Our target is an Rrf2 family transcriptional regulator from Chlorobiales.

Here is its sequence: MLKLTKKFEYGLLAIRHIASTRNGDVATAKEIAERLHISHELVSKTLQQMTKSGIISSVQGVKGGYRLNKPAADISFSEIAEALEEPIQLIECDANPSGCDAFSGCGIKQPLTKIQKRFREIFDEAKVAEIL

And here is the starting binder: GERKKKLRDIAEESLFLLPVKIAIYSKLGDIMMEEIRRLEREGSGDARRAIRVIRRLIRMEPSWLIEDYEAYRRVVAQ

Structure prediction before any mutation:
């Protein structure tokens, strides 16, 4: 089934908020949770995943928070999806390459794989700068 | 105002990505239609089965897109 997950959408909105913070300031998990109206726990986990992947950096101290690790124009939607473990997929077979019973018996695997590859390329080309 | 700014803020956050989602689904639709046209030229039984699956995917409605559009309508249209 094709859809963007809520976790991926919250990741995009969180990184947009961080990217909109300028002049050396950082964005805190509390600020983002309040803006997005979601739990601080969910936001903190999302930010930690993006920090681990290198998309954002945490800043320690009294005025700590998060900032981008590279320009918004250089951060793809694919990087965010990968960091959040939210695969960009049309069908579940592609997320589990060992095999998929949904399509194993129909001989249509090649057309759907071709479509899935081109779909992923859309996300590779889409950058955070485009949603600022 | 006494109107709940919270509902507007939630709708704005949910709908901020709506143009992005529409653009993505439009490109996906184009990709799928290109593949259907290629498969129609092939004309095999496998191609016909593949076309049916792809058309079903095109007709599958992303419920989250409709929900976002309805939320937008509630906020901006009175």
């Amino acid at each position: 089934m094709l859809k963007l997950t809520k976790k991926f959408e919250y990741g995009l909105l969180a990184i947009r908020h961080i990217a909109s913070t300028r002049n050396g300031d950082v964005a805190t998990a509390k600020e983002i949770a309040e803006r997005l109206h979601i739990s601080h726990e969910l936001v903190s986990k999302t930010l930690q995943q993006m920090t681990k992947s290198g998309i954002i950096s945490s800043v320690q101290g009294v005025k700590g928070g998060y900032r981008l690790n590279k320009p918004a124009a250089d951060i793809s939607f694919s990087e965010i999806a990968e960091a959040l473990e939210e695969p960009i997929q049309l069908i579940e077979c592609d997320a589990n390459p060992s095999g998929c019973d949904a399509f194993s018996g129909c001989g249509i695997k090649q057309p759907l794989t071709k479509i899935q590859k081109r779909f992923r390329e859309i996300f590779d080309e889409a950058k955070v700068a485009e949603i600022l | 105002g006494e109107r709940k700014k919270k509902l507007r803020d939630i709708a704005e956050e949910s709908l901020f990505l709506l143009p992005v989602k529409i653009a993505i689904y439009s490109k996906l639709g184009d990709i799928m239609m290109e593949e259907i046209r290629r498969l129609e030229r092939e004309g095999s039984g496998d191609a016909r089965r593949a076309i049916r699956v792809i058309r079903r995917l095109i007709r599958m409605e992303p419920s989250w897109l409709i929900e976002d559009y309805e939320a937008y309508r509630r906020v901006v249209a009175q």

Every structure and binding effect here is a computed prediction, presumably a reasonable guess, and none has been measured.

We begin with D9E, E13N, F16V and W64F. In the binder's first helix, Asp9 has no steady partner, Glu13 touches target Arg35 and Leu36, and Phe16 lies against target Arg16 and Ile131. Trp64, in the second helix, meets target Lys3. Predicted affinity rises, and this mutant becomes the incumbent, the design we build on.

The binder's new Glu9 forms a salt bridge with target Arg35 and a hydrogen bond with His37, probably thanks to its longer reach. Asn13 hydrogen-bonds to that arginine's backbone, while binder Glu12 picks up a salt bridge to it. Asn13 and Val16 both meet target Leu13, and Phe64 covers target Leu2 and Lys3. We cannot credit any one mutation.

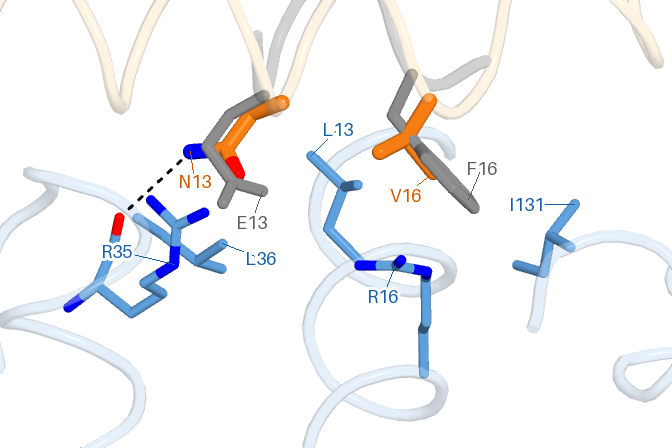
E13N and F16V are shown with old side chains gray, new ones orange, and target Leu13, Arg16, Arg35, Leu36 and Ile131 blue. Here and below, any dashes link polar atoms that lie close in one sampled model; the text goes by what most predictions agree on, which may be fewer bonds.

Next is L65I, at a second-helix position without a stable target contact. Predicted affinity holds level, so the incumbent stays. Isoleucine finds no partner either.

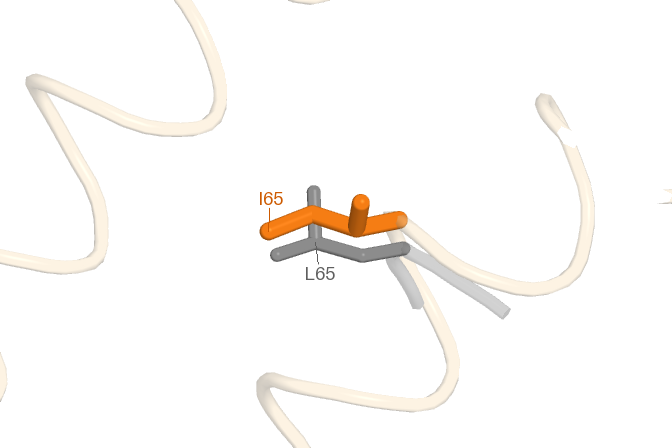
L65I is shown, with no target residue close enough to draw.

Now take K6T, V16Y, I31Y and F64D. Binder Lys6 touches target His37, Val16 touches target Leu13 and Arg16, Ile31 sits among target Ile115, Arg118 and Ile122, and Phe64 covers target Leu2 and Lys3. Predicted affinity falls, and we discard the mutant. Tyr16 gains hydrogen bonds but leaves target Leu13, and Tyr31 leaves target Ile122. Asp64 gives up target Leu2 and brings negative charge near target Glu9. Lost hydrophobic packing and repulsion may outweigh the new bonds.

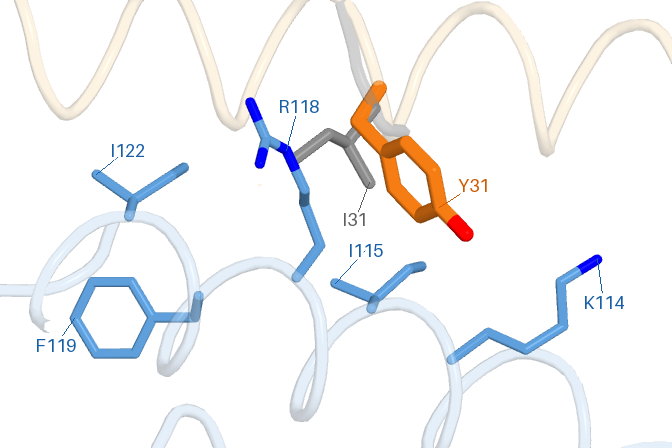
I31Y appears beside target Ile115, Arg118 and Ile122.

What about L17P? Binder Leu17 nestles among target Glu9, Leu12, Leu13 and Ile131. Here predicted affinity falls steeply, so we keep leucine. Pro17 only grazes target Leu13 and Arg16, and contacts with target Arg35 and His37 are lost further along. Proline lacks the amide hydrogen a helix needs, so it probably distorts the backbone as well as removing packing.

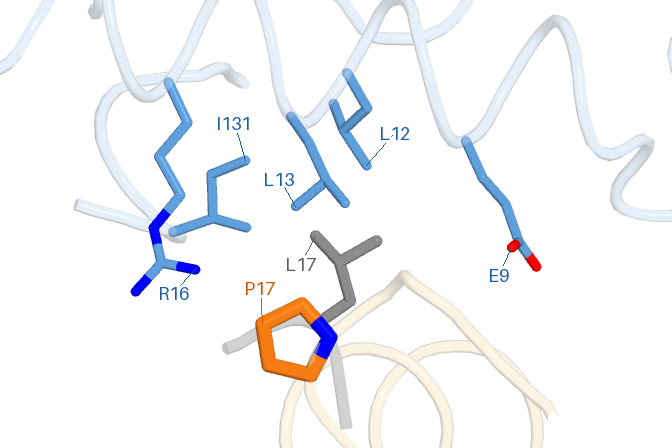
L17P is surrounded by target Glu9, Leu12, Leu13, Arg16 and Ile131.

P62A replaces a second-helix proline that has no lasting contact with the target. Predicted affinity rises, and we carry Ala62 forward. Alanine makes no contact either, so the interface offers no explanation; perhaps it steadies the helix.

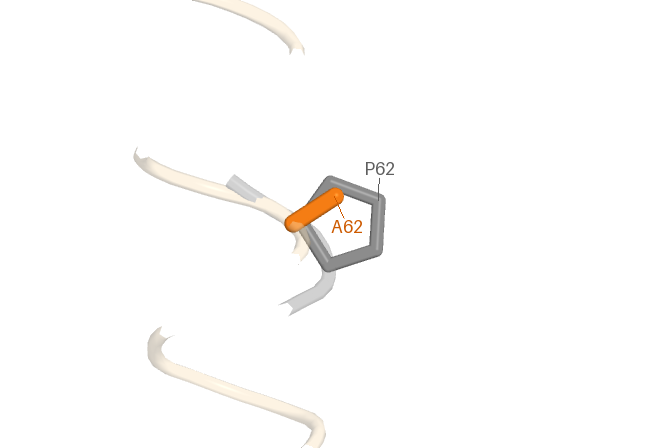
P62A is drawn with no target residue nearby.

I66E puts a charge on the same helix, where isoleucine has no target partner. There is little change in predicted affinity, and Ile66 stays. The glutamate also remains off the interface.

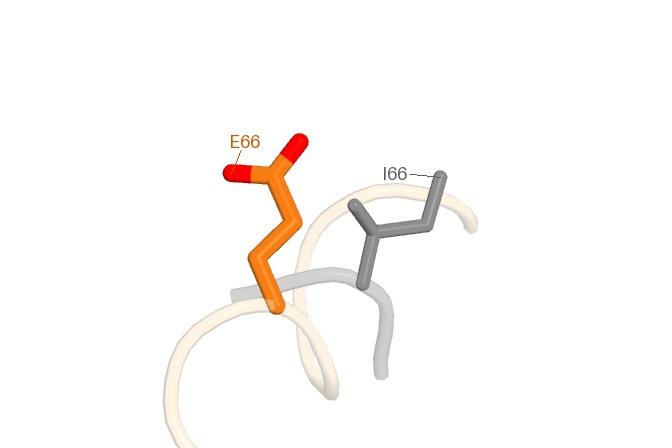
I66E appears without any neighboring target residue.

Consider E12Y, L28D, L57E and E67R together. Binder Glu12 and Glu67 form salt bridges with target Arg35 and Lys3, respectively, while Leu28 and Leu57 rest on target Phe119 and Leu90. The result is a fall in predicted affinity, and we keep none of them. Both bridges vanish, and Glu57 leaves target Leu90. Asp28 does pair with target Lys3, but placing carboxylates against a hydrophobic surface is probably costly.

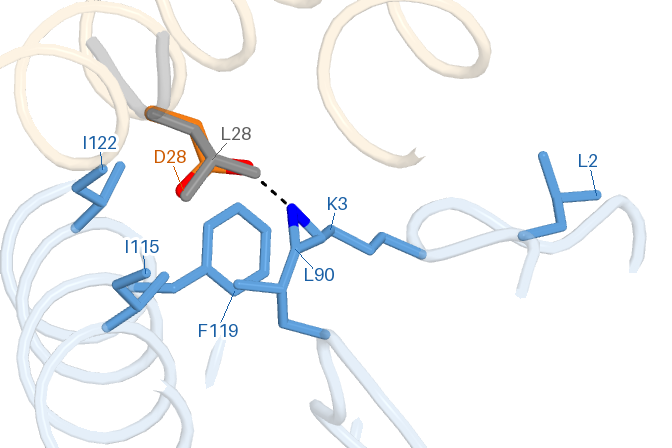
L28D is shown with target residues including Lys3, Leu90 and Phe119.

R56S shortens a second-helix arginine that does not steadily engage the target. Predicted affinity hardly moves, leaving the incumbent in place. Serine is likewise unengaged.

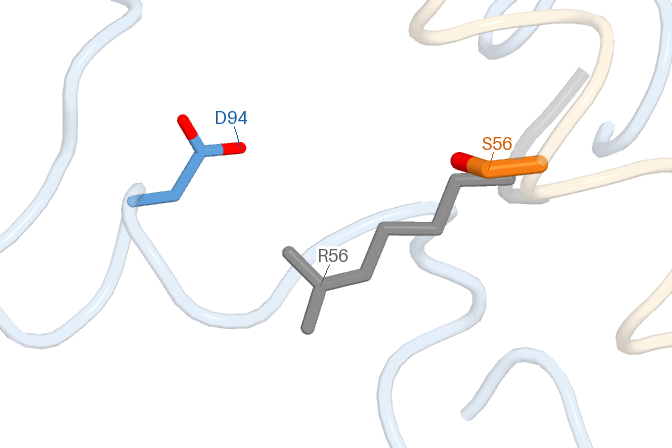
R56S appears near target Asp94.

Our next mutant combines E9H, N13V, K21N and F64Q. Binder Glu9 holds target Arg35 and His37, and Asn13 contacts target Leu13 and the Arg35 backbone. Lys21 lies on target Leu4 and pairs with target Glu9, while Phe64 covers target Leu2 and Lys3. Predicted affinity falls sharply, and the mutant is dropped. His9 finds the backbone of target Leu36, but the salt bridges from binder positions 9 and 21 disappear. Val13 has no side-chain hydrogen bond to offer, and Gln64 leaves target Leu2. These losses plausibly add up.

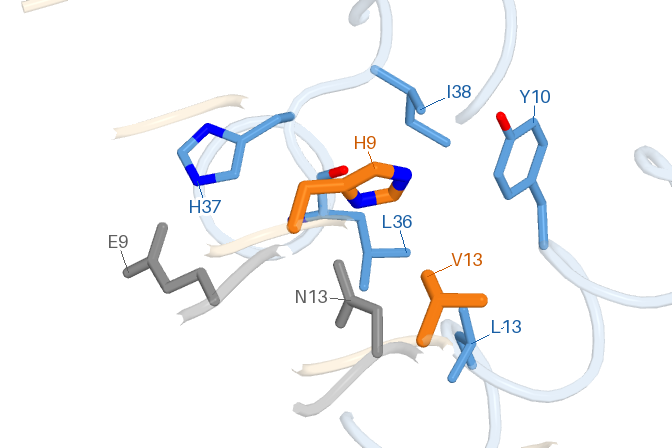
E9H and N13V are shown by target Leu13, Leu36 and His37, with the old binder laid onto the new pose.

R38V removes a binder positive charge that sits near target Lys114. Predicted affinity is essentially unchanged, so Arg38 remains. Valine makes no steady contact, and the repulsion it relieves was presumably mild.

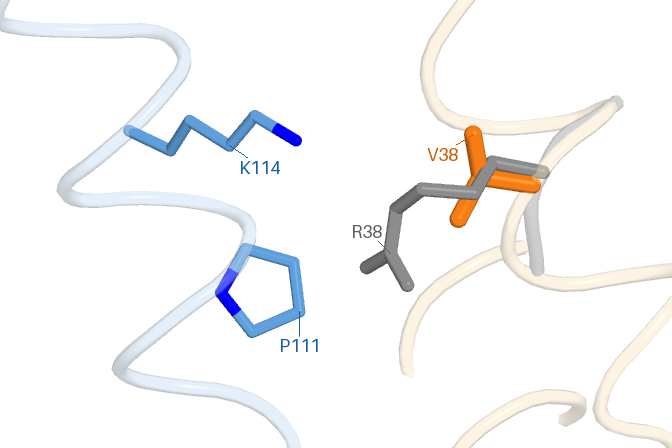
R38V is drawn with target Pro111 and Lys114.

With P19Q, we change a first-helix proline that has no target partner. We get a rise in predicted affinity and a new incumbent. Gln19 has no partner either, but binder Val20 gains target Leu12 and Tyr25 gains target Leu2, while Leu17 loses some packing. A more regular helix is a plausible reason, though the contacts do not settle it.

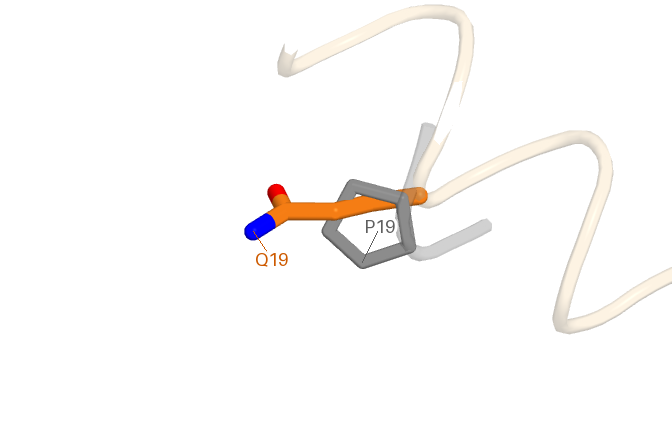
P19Q is shown with no target residue within drawing range.

Then come K27Y, R38W, L39T and R49L. In that order, the old residues touch target Ile122, lie near Lys114, rest on Pro111 and brush Ile108. The fall in predicted affinity is large, and the incumbent stands. Tyr27 still touches target Ile122, but the others have no steady contact, and binder Val20 and Ile24 lose target Ile131 and Phe77. Threonine suits helices poorly and might contribute, but the cause is not isolated.

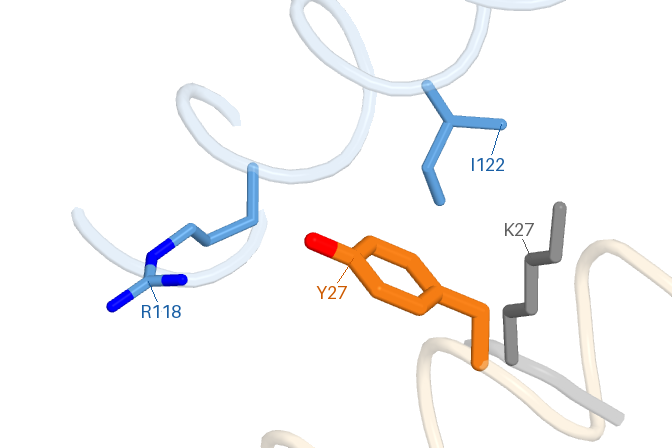
K27Y sits beside target Arg118 and Ile122.

I31D brings an acid to where the binder's isoleucine contacts target Ile115, Arg118 and Ile122. Predicted affinity comes out about even, and we retain Ile31. Asp31 gives up the target isoleucines but forms a salt bridge with Arg118, which binder Glu34 releases. Binder Leu28 now reaches target Ile122, so gains may offset losses.

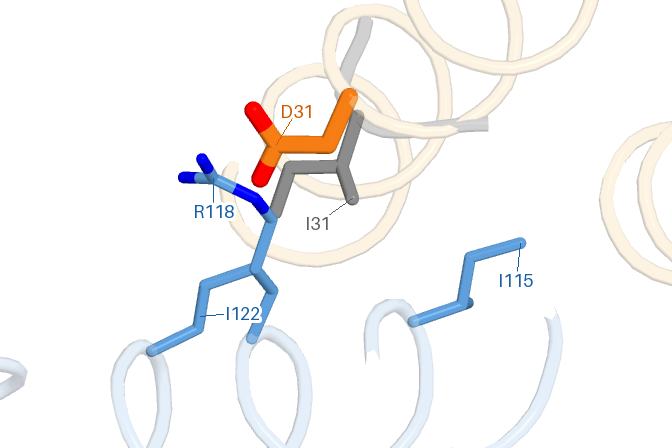
I31D faces target Ile115, Arg118 and Ile122.

K6S trims the binder lysine lying against target His37. This makes no real difference to predicted affinity, and Lys6 stays. Serine scarcely reaches the histidine, suggesting that this packing contributes little.

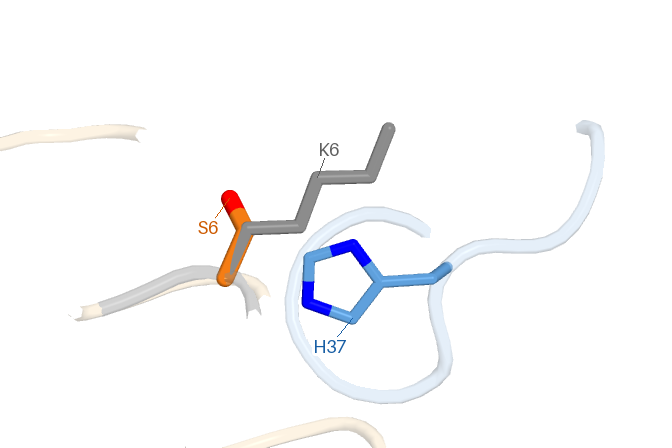
K6S is pictured with target His37.

Now try K6R, K21R, R38K and L39F. Binder Lys6 touches target His37, Lys21 engages target Leu4 and Glu9, Arg38 lies near target Lys114, and Leu39 rests on target Pro111. Predicted affinity falls a long way, so none is adopted. Arg6, Arg21 and Phe39 keep the same partners, while Lys38 sits near target Arg118, another positive charge. Elsewhere, binder Val20 and Ile24 again lose target Ile131 and Phe77, and Tyr25 loses its hydrogen bond to the backbone of target Leu4. Bulkier side chains may be nudging the helix out of position.

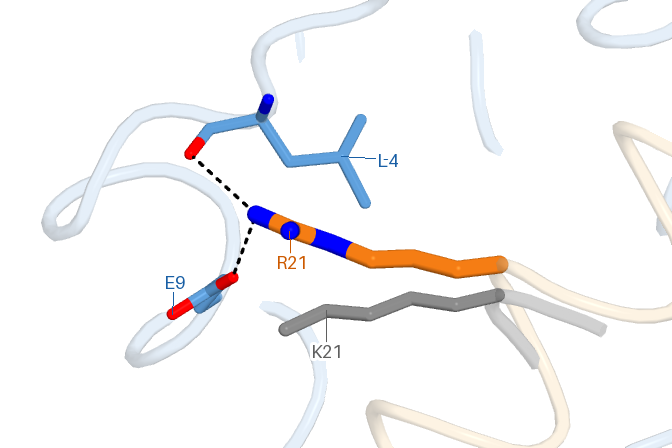
K21R is shown against target Leu4 and Glu9.

R49K alters a second-helix arginine that just brushes target Ile108. Predicted affinity stays flat, and we keep arginine. Lysine has the same charge and glancing contact, which probably explains the tie.

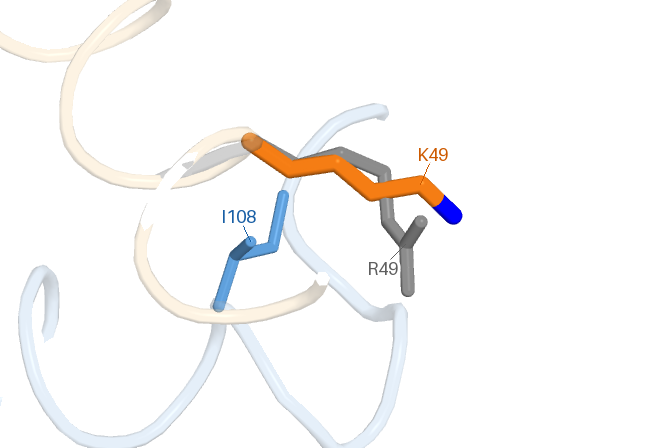
R49K appears next to target Ile108.

M60L swaps the binder methionine resting on target Leu2. We see no appreciable shift in predicted affinity, so Met60 remains. Leucine covers the same target residue, apparently an adequate substitute, although binder Leu57 loses target Leu90.

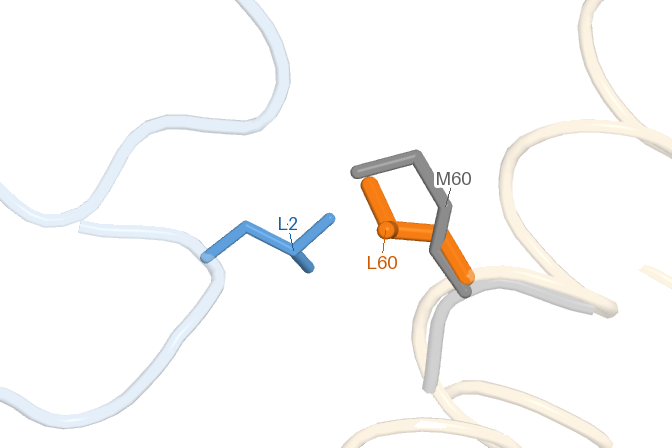
M60L is drawn alongside target Leu2.

The best design therefore carries D9E, E13N, F16V, P19Q, P62A and W64F. Its predicted affinity is far above that of the start, and its interface is modelled with confidence.

Here is its sequence: GERKKKLREIAENSLVLLQVKIAIYSKLGDIMMEEIRRLEREGSGDARRAIRVIRRLIRMEASFLIEDYEAYRRVVAQ

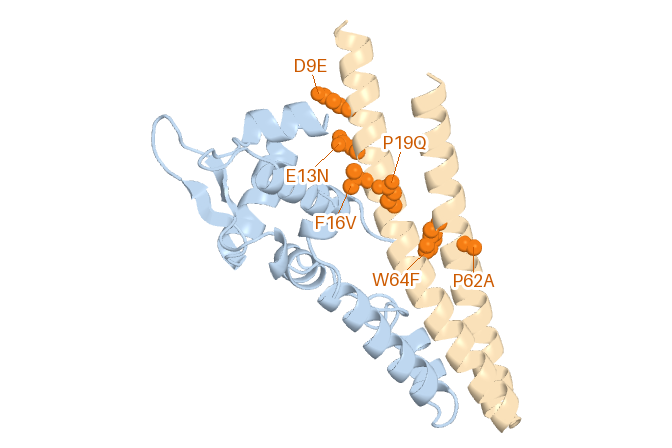
The whole final complex shows the target in pale blue and the binder in pale orange, with side chains that differ from the start as orange spheres.

So what does this target want? The predictions favor a long helix with a hydrophobic face: binder Val16, Leu17, Val20, Ile24 and Leu28 against target Leu12, Leu13, Phe77, Phe119 and Phe123. The second helix extends that face with Leu57 on target Leu90, and Phe64 and a methionine or leucine at position 60 on target Leu2.

Around this, they favor matched polar groups: binder Glu9, Glu12 and Asn13 at target Arg35, Lys21 at target Glu9, Tyr25 at the target's N-terminal backbone, and Glu67 at target Lys3. Most of these assignments rest on modelled contacts or grouped mutations. Binder positions 6, 31, 38 and 49 each tolerate the single substitution tried.

The predictions disfavor acids on the hydrophobic face when introduced in groups, and even conservative mutations can be costly in combination. The clearest lesson is to avoid proline in these helices: introducing it at position 17 sharply lowers predicted affinity, while replacing it at 19 or 62 raises it, although neither position touches the target.